Changing a minibinder against a halobacterial PadR protein

The target is a transcription regulator PadR N-terminal domain-containing protein from Halobacteria: MAKWLQSGRRRDMCVLLAAAEDGELSGQRLKTRLERRYDTRIEPQSFYGALDALESAGFVVHREDGIADKYSLTEAGEQRLRNQFEWMREALSEES

The starting design is a 64-residue minibinder: NEEEEDSYIEWMQALISLYVRKKDVKEATSMLDFLSDYASRTTSNPKIKEEVEKLAKKVEKLKQ

Backbone model:
């Protein structure tokens, strides 16, 4: 269960980035949306640590352009999000 | 349970948004059809129905 919670946070961060109208969010807006989703505060170190892990894995890219602070999914991150859902899609269909 | 269903709905909405930005009509349409069916069986939340309608308009625009 602890693995699912950690994995679920990183997945949910990717889901929020994919859902963003422009395909990107600032770190602070992503954190705020994630906290709203869980109805709890997330420590900055924990949040940015998870974001760094996604970046290190090649799933998320960070862009700083002047005062702009934006995160978005890489192609690999997009593909992983799609592939994980497709694997689960069969389970969702079979349950119904 | 409702939390899992909401999470899956959000995931599907995100994938449709992704497919629309990539102009992938086939995948966007396929996922939209799945989401519409899933949401109708699992929730009566009017906000979800409204969001599905918004996505449907975006996918239709992509076909044109």
């Amino acid at each position: 269960m602890a693995k699912w919670l950690q994995s679920g946070r990183r997945r949910d961060m990717c889901v929020l980035l994919a859902a963003a109208e422009d395909g990107e969010l600032s770190g602070q807006r992503l954190k705020t949306r994630l906290e709203r989703r869980y109805d709890t505060r997330i420590e900055p170190q924990s949040f940015y640590g998870a974001l760094d892990a996604l970046e290190s894995a090649g799933f998320v890219v960070h862009r700083e352009d002047g005062i702009a602070d934006k995160y978005s999914l890489t192609e690999a991150g997009e593909q992983r999000l799609r592939n994980q859902f497709e694997w689960m899609r069969e389970a969702l269909s079979e349950e119904s | 349970n409702e939390e899992e269903e909401d999470s899956y709905i959000e995931w599907m909405q995100a994938l449709i948004s992704l497919y629309v930005r990539k102009k992938d009509v086939k995948e966007a349409t396929s996922m939209l059809d799945f989401l519409s069916d899933y949401a109708s069986r699992t929730t009566s939340n009017p906000k979800i129905k409204e969001e599905v309608e918004k996505l449907a308009k975006k996918v239709e625009k992509l076909k044109q």

The binder's first helix lies across a largely helical site. Binder Y8, W11, M12, A14 and L15 cover a hydrophobic patch that includes target V15, L81, F85, M88 and L92, while M31 and F34 reach target F85 from the second helix. Target R11, R37, E78, R82 and R89 form a charged rim.

All structures and binding effects here are computed predictions, not experimental findings. Each step alters the baseline, the best design so far, and its changes are kept only if predicted binding improves.

In step 1, the S7I+M12W variant should bind far less tightly than the baseline. Isoleucine cannot make serine's hydrogen bond to target R11, while W12 stays on target F85 and extends to L92. Either the lost bond or the added bulk could be responsible.

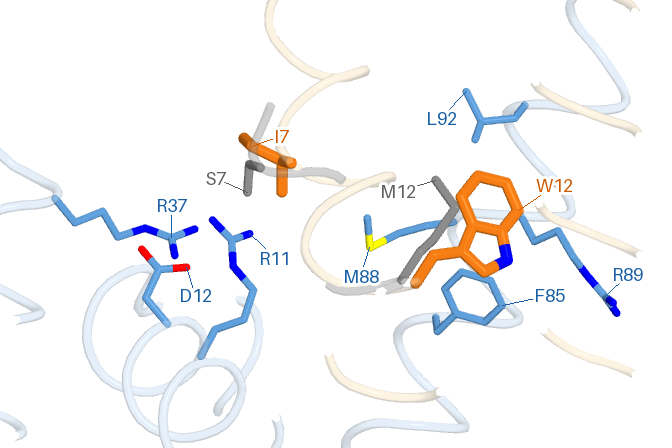
S7I+M12W near target R11, F85 and L92, with old side chains gray, new ones orange and target residues blue. The close-ups each come from a single predicted structure, whose polar contacts are dashed; the discussion ignores those that don't recur across predictions.

If W11Q is tested, as in step 2, it should come out about level with the baseline. Tryptophan touches target R11, V15, L81, Q84, F85 and M88 and hydrogen-bonds to the L81 backbone; glutamine keeps only M88. The ring apparently contributes less than its footprint suggests. W11 stays in the binder.

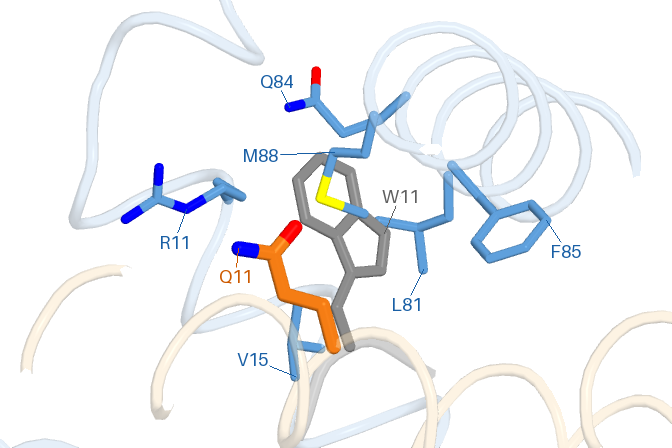
W11Q among target R11, V15, L81, Q84, F85 and M88.

When K26A is introduced in step 3, predicted binding holds roughly steady. Neither side chain makes a lasting contact with the target from this second-helix position, which probably explains the indifference.

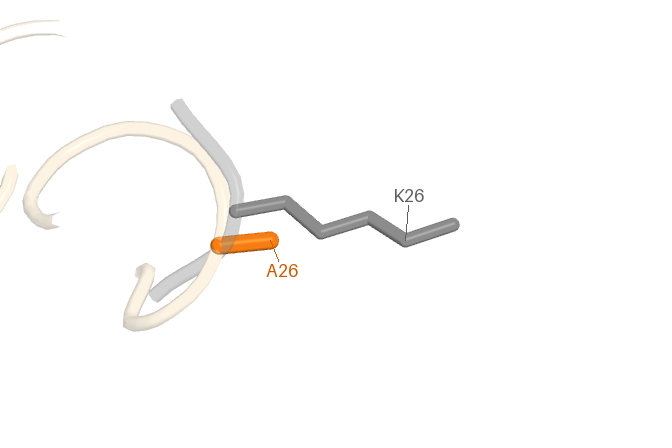
K26A, with no target residue close enough to draw.

With L15F installed in step 4, the design is expected to prove a far inferior binder. Phenylalanine meets target L81, R82 and F85 just as leucine does, but binder A14 leaves target V15 and binder Y19 leaves target R82. The ring may be too large to let the helix settle.

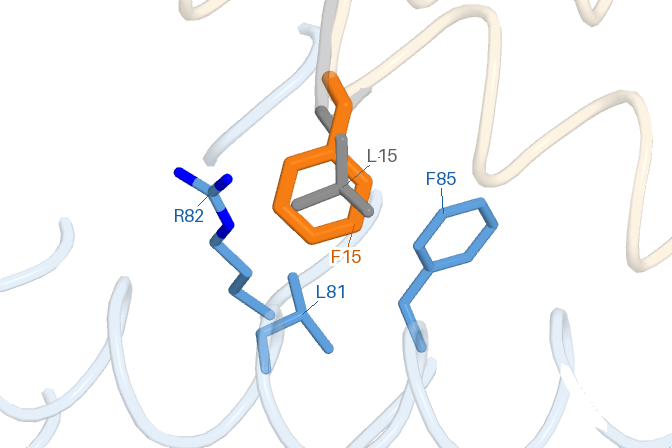
L15F beside target L81, R82 and F85.

Step 5, S30Y, is a predicted regression from the baseline. Serine only grazes target R89, whereas tyrosine hydrogen-bonds to it. Meanwhile, first-helix contacts disappear, including binder K22's salt bridge to target E75, so accommodating the ring may cost more than its new bond returns.

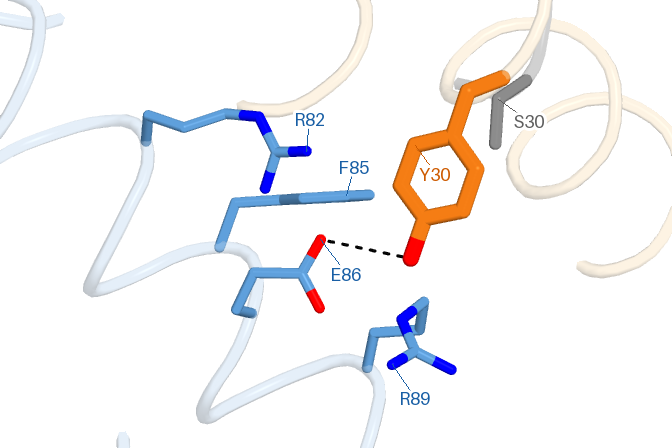
S30Y near target R82, F85, E86 and R89.

The L15W+Y19E+R21F+M31W variant of step 6 should bind far more weakly than the baseline. Binder E19 forms a salt bridge with target R82, and W31 spreads from target F85 to E86 and R89. However, F21 loses arginine's hydrogen bonds to the target backbone at A18 and A20, and W15 adds bulk without new partners, possibly crowding the site.

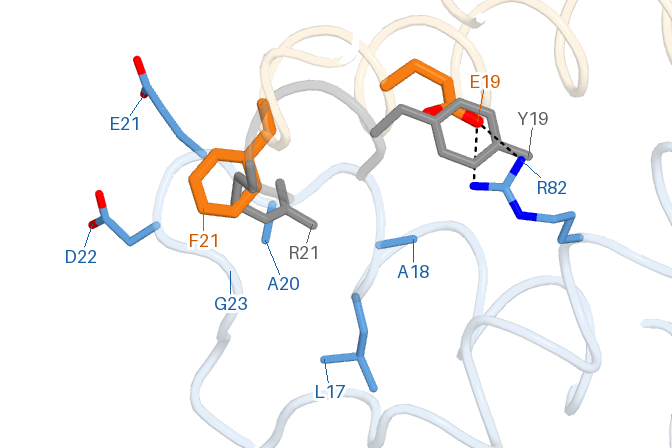
R21F and Y19E near target A18, A20, E21 and R82.

Step 7 tests A14Q+L15F+R21K+R41A, which should come out far behind the baseline. Binder K21 preserves the backbone bonds, and position 41 has no stable contact either way. Q14 keeps target V15 but gives up A18 and A19. L15F, already unfavorable alone, is a likely contributor.

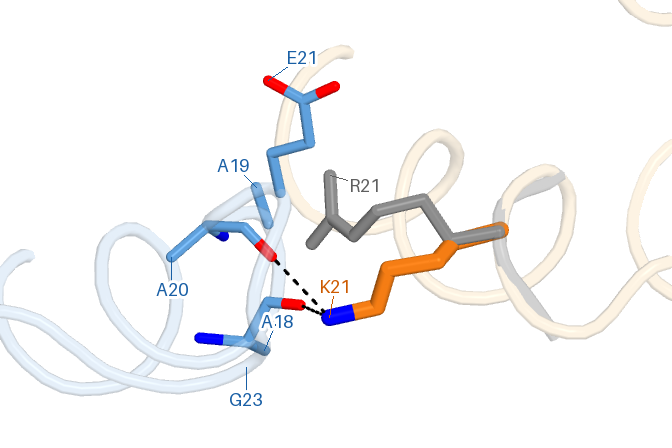
R21K near target A18, A20 and G23, with the old binder laid onto the new pose.

When S7E+Y8L is introduced in step 8, modelled binding declines. Binder L8 retains tyrosine's contacts with target M88 and L92. E7 merely brushes target R11 despite their opposite charges, and serine's hydrogen bond is gone. Both replacements of binder S7 hint that a short polar group suits this spot, though neither is tested alone.

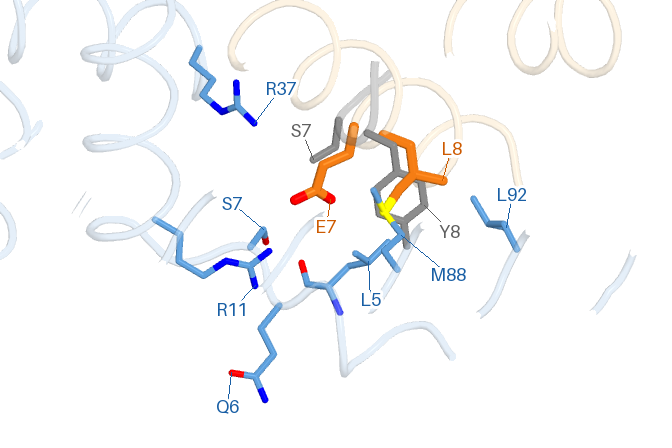
S7E+Y8L near target R11, M88 and L92.

With A14M+L15I+L18R+F34E installed in step 9, the design should prove a far poorer binder. It cannot be placed reliably on the target, so its contacts are unknown. Replacing the ring that covers target F85 with a charge could be costly, as could enlarging the alanine that faces target V15, A18 and A19.

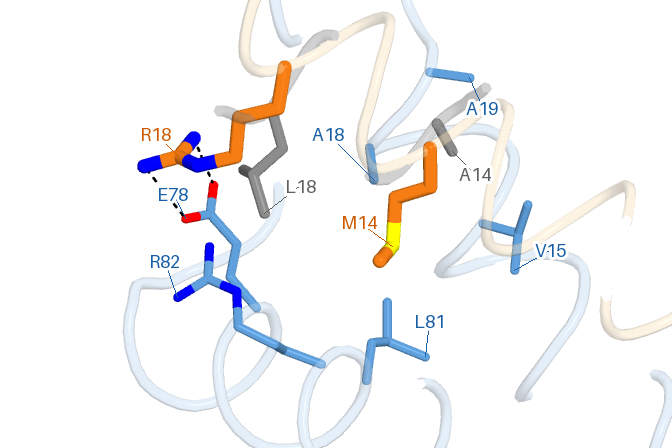
A14M and L18R with target V15, A18, A19 and E78.

Step 10, E4R+A14G, is a predicted improvement on the baseline. Binder position 4 has no lasting target contact before or after. Without alanine's methyl group, G14 only skims target V15, A18 and A19, while binder S17 and L18 gain target A19 and A18, respectively. Glycine may let the helix sit differently, although a longer-range effect of the charge reversal is also possible. Both changes enter the baseline.

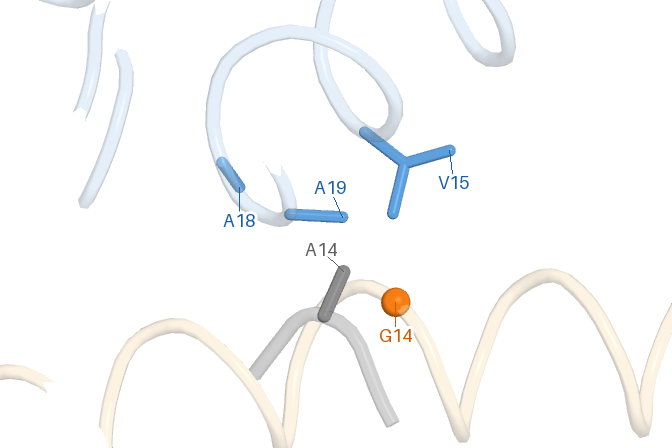
A14G facing target V15, A18 and A19.

In step 11, the E2K+Y8F+W11Q+Y19F variant should bind far less tightly than this new baseline. Binder K2 has no stable partner, F8 keeps target M88 and L92, and F19 rests on target R82. Of tryptophan's partners, Q11 retains only target V15 and M88. Since W11Q alone is roughly neutral in step 2, the contacts do not clearly explain the drop.

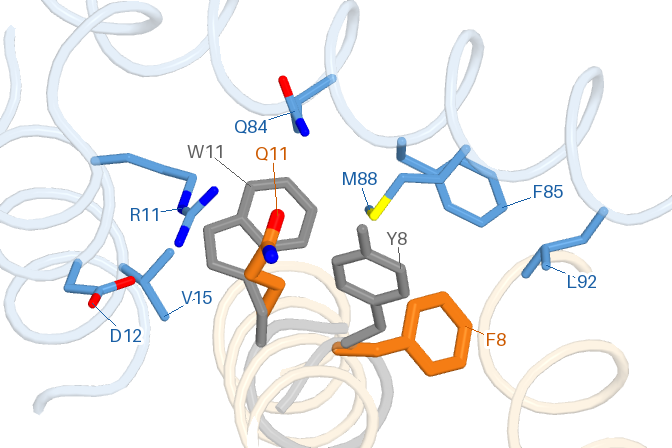
W11Q and Y8F near target R11, V15, M88 and L92.

If Y8F+E10Y+Y38L+R41N is tested, as in step 12, it should fall far behind the baseline. Where glutamate hardly reaches target R37, Y10 lies against target D12, V15, L16 and R37. Binder F8 adds target F85, L38 keeps target L92, and N41 loses a faint contact with target S96. These broader contacts leave the decline unexplained.

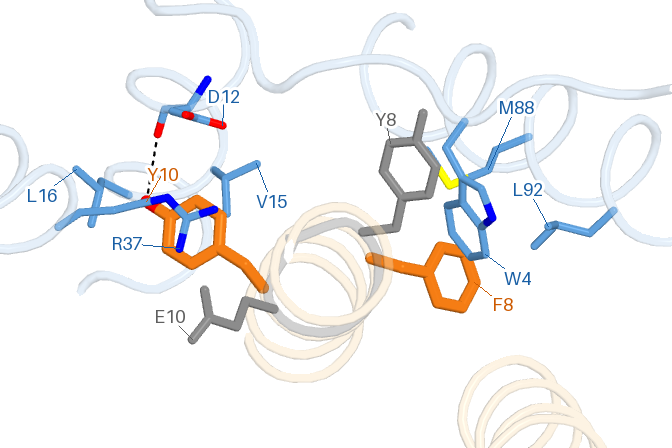
Y8F and E10Y near target D12, V15, L16, R37 and M88.

When W11Q+E27S+Y38F+K57A is introduced in step 13, predicted binding declines sharply. Binder Q11 covers less than tryptophan, F38 stays on target L92, and position 57 does not engage the target. S27 cannot keep glutamate's salt bridge to target R82, a possible cost that this combination does not isolate.

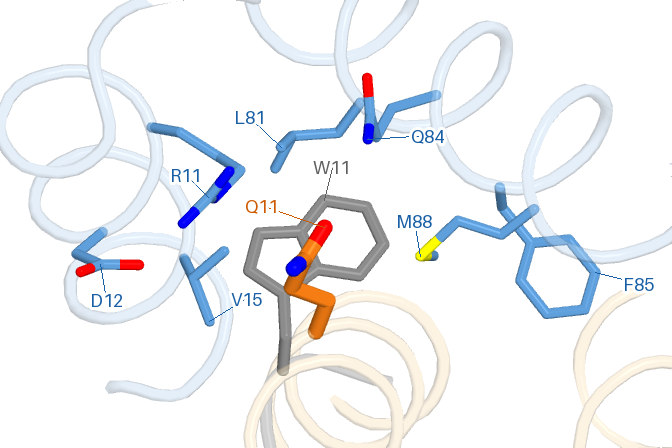
W11Q with target R11, V15, Q84 and M88.

With R21V+K22R+E27K+Y38L installed in step 14, the design is expected to be a far inferior binder, and no trustworthy bound arrangement emerges. Valine cannot reproduce arginine's hydrogen bonds to the target backbone, and K27 puts a positive charge where glutamate pairs with target R82. Either could plausibly undermine binding.

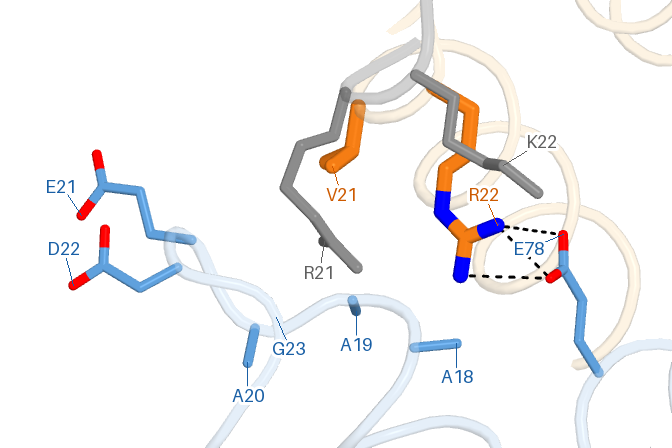
R21V and K22R with target A18, A20 and E78.

Step 15, N1S+E10Y+W11Q+Y38F, is a computed improvement on the baseline. Binder Y10 covers target V15, L16 and R37, while Q11 touches target R11, V15 and M88 and hydrogen-bonds to Q84. F38 keeps target L92, and position 1 remains free. E10Y, W11Q and Y38F each appear in earlier unfavorable combinations, so context seems to matter: perhaps a ring at position 10 fits best beside a smaller residue at 11. All four changes carry forward.

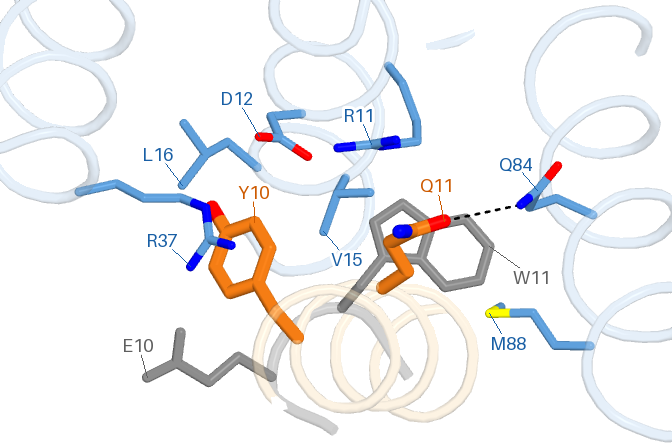
E10Y and W11Q near target V15, L16, R37, Q84 and M88.

The M31V variant of step 16 should bind more tightly than the baseline. Valine keeps methionine's contact with target F85 but releases R82. Binder D6 gains a salt bridge to target R37, S30 a hydrogen bond to target R89, and F34 a contact with target M88, while binder Q11 and E27 lose their bonds to target Q84 and R82. The shorter side chain may let the second helix seat better. M31V joins the baseline.

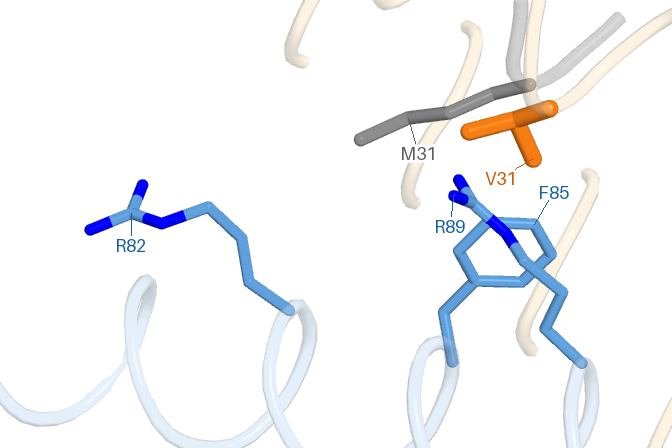
M31V beside target R82, F85 and R89.

Step 17 tests Y8G+Q11V+L18K+V31T, which should come out far behind the baseline. Glycine removes the ring lying on target W87, M88 and L92, a likely cost. Binder V11 trades target M88 for L81, and T31 stays on target F85. Binder K18 gains a salt bridge to target E78, but binder K22 loses its own.

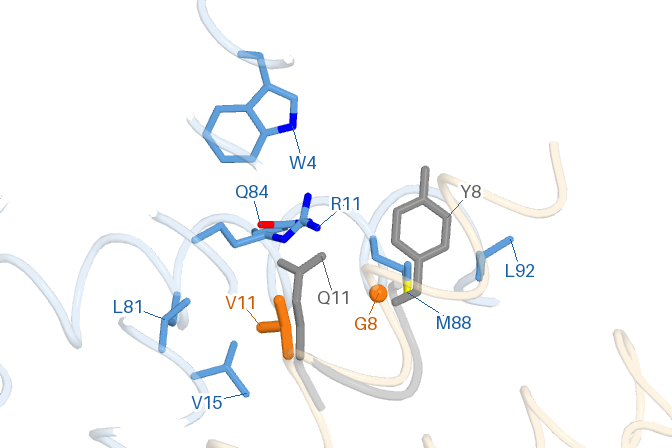
Y8G and Q11V near target R11, V15, L81, M88 and L92.

The best design comes from step 16, carries N1S+E4R+E10Y+W11Q+A14G+M31V+Y38F, and is predicted to bind far better than the start: SEEREDSYIYQMQGLISLYVRKKDVKEATSVLDFLSDFASRTTSNPKIKEEVEKLAKKVEKLKQ

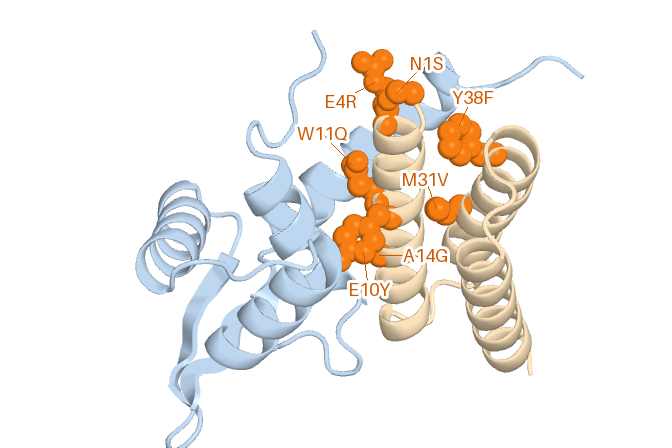
The whole final complex, with the target pale blue, the binder pale orange and side chains that differ from the start as orange spheres.

The predictions favor a hydrophobic face whose side chains are sized to the site. Binder Y8, F34 and F38 provide rings around target M88 and L92, while the nonaromatic M12, L15 and compact V31 suit target F85. Near target V15, they favor an aromatic Y10, a polar Q11 and a tiny G14, although these gains appear only in combinations.

At the rim, the favored design keeps a small hydroxyl at binder S7 for target R11, a long hydrogen-bond donor at binder R21 for the target backbone at A18 and A20, and complementary charges at binder D6 and K22 for target R37 and E78. The predictions argue against rings at binder positions 15 and 30 and, less directly, against stripping the rings from 8 and 34 or making 21 hydrophobic. Extra contacts alone are a poor guide here, since a smaller side chain can improve predicted binding while touching less of the target.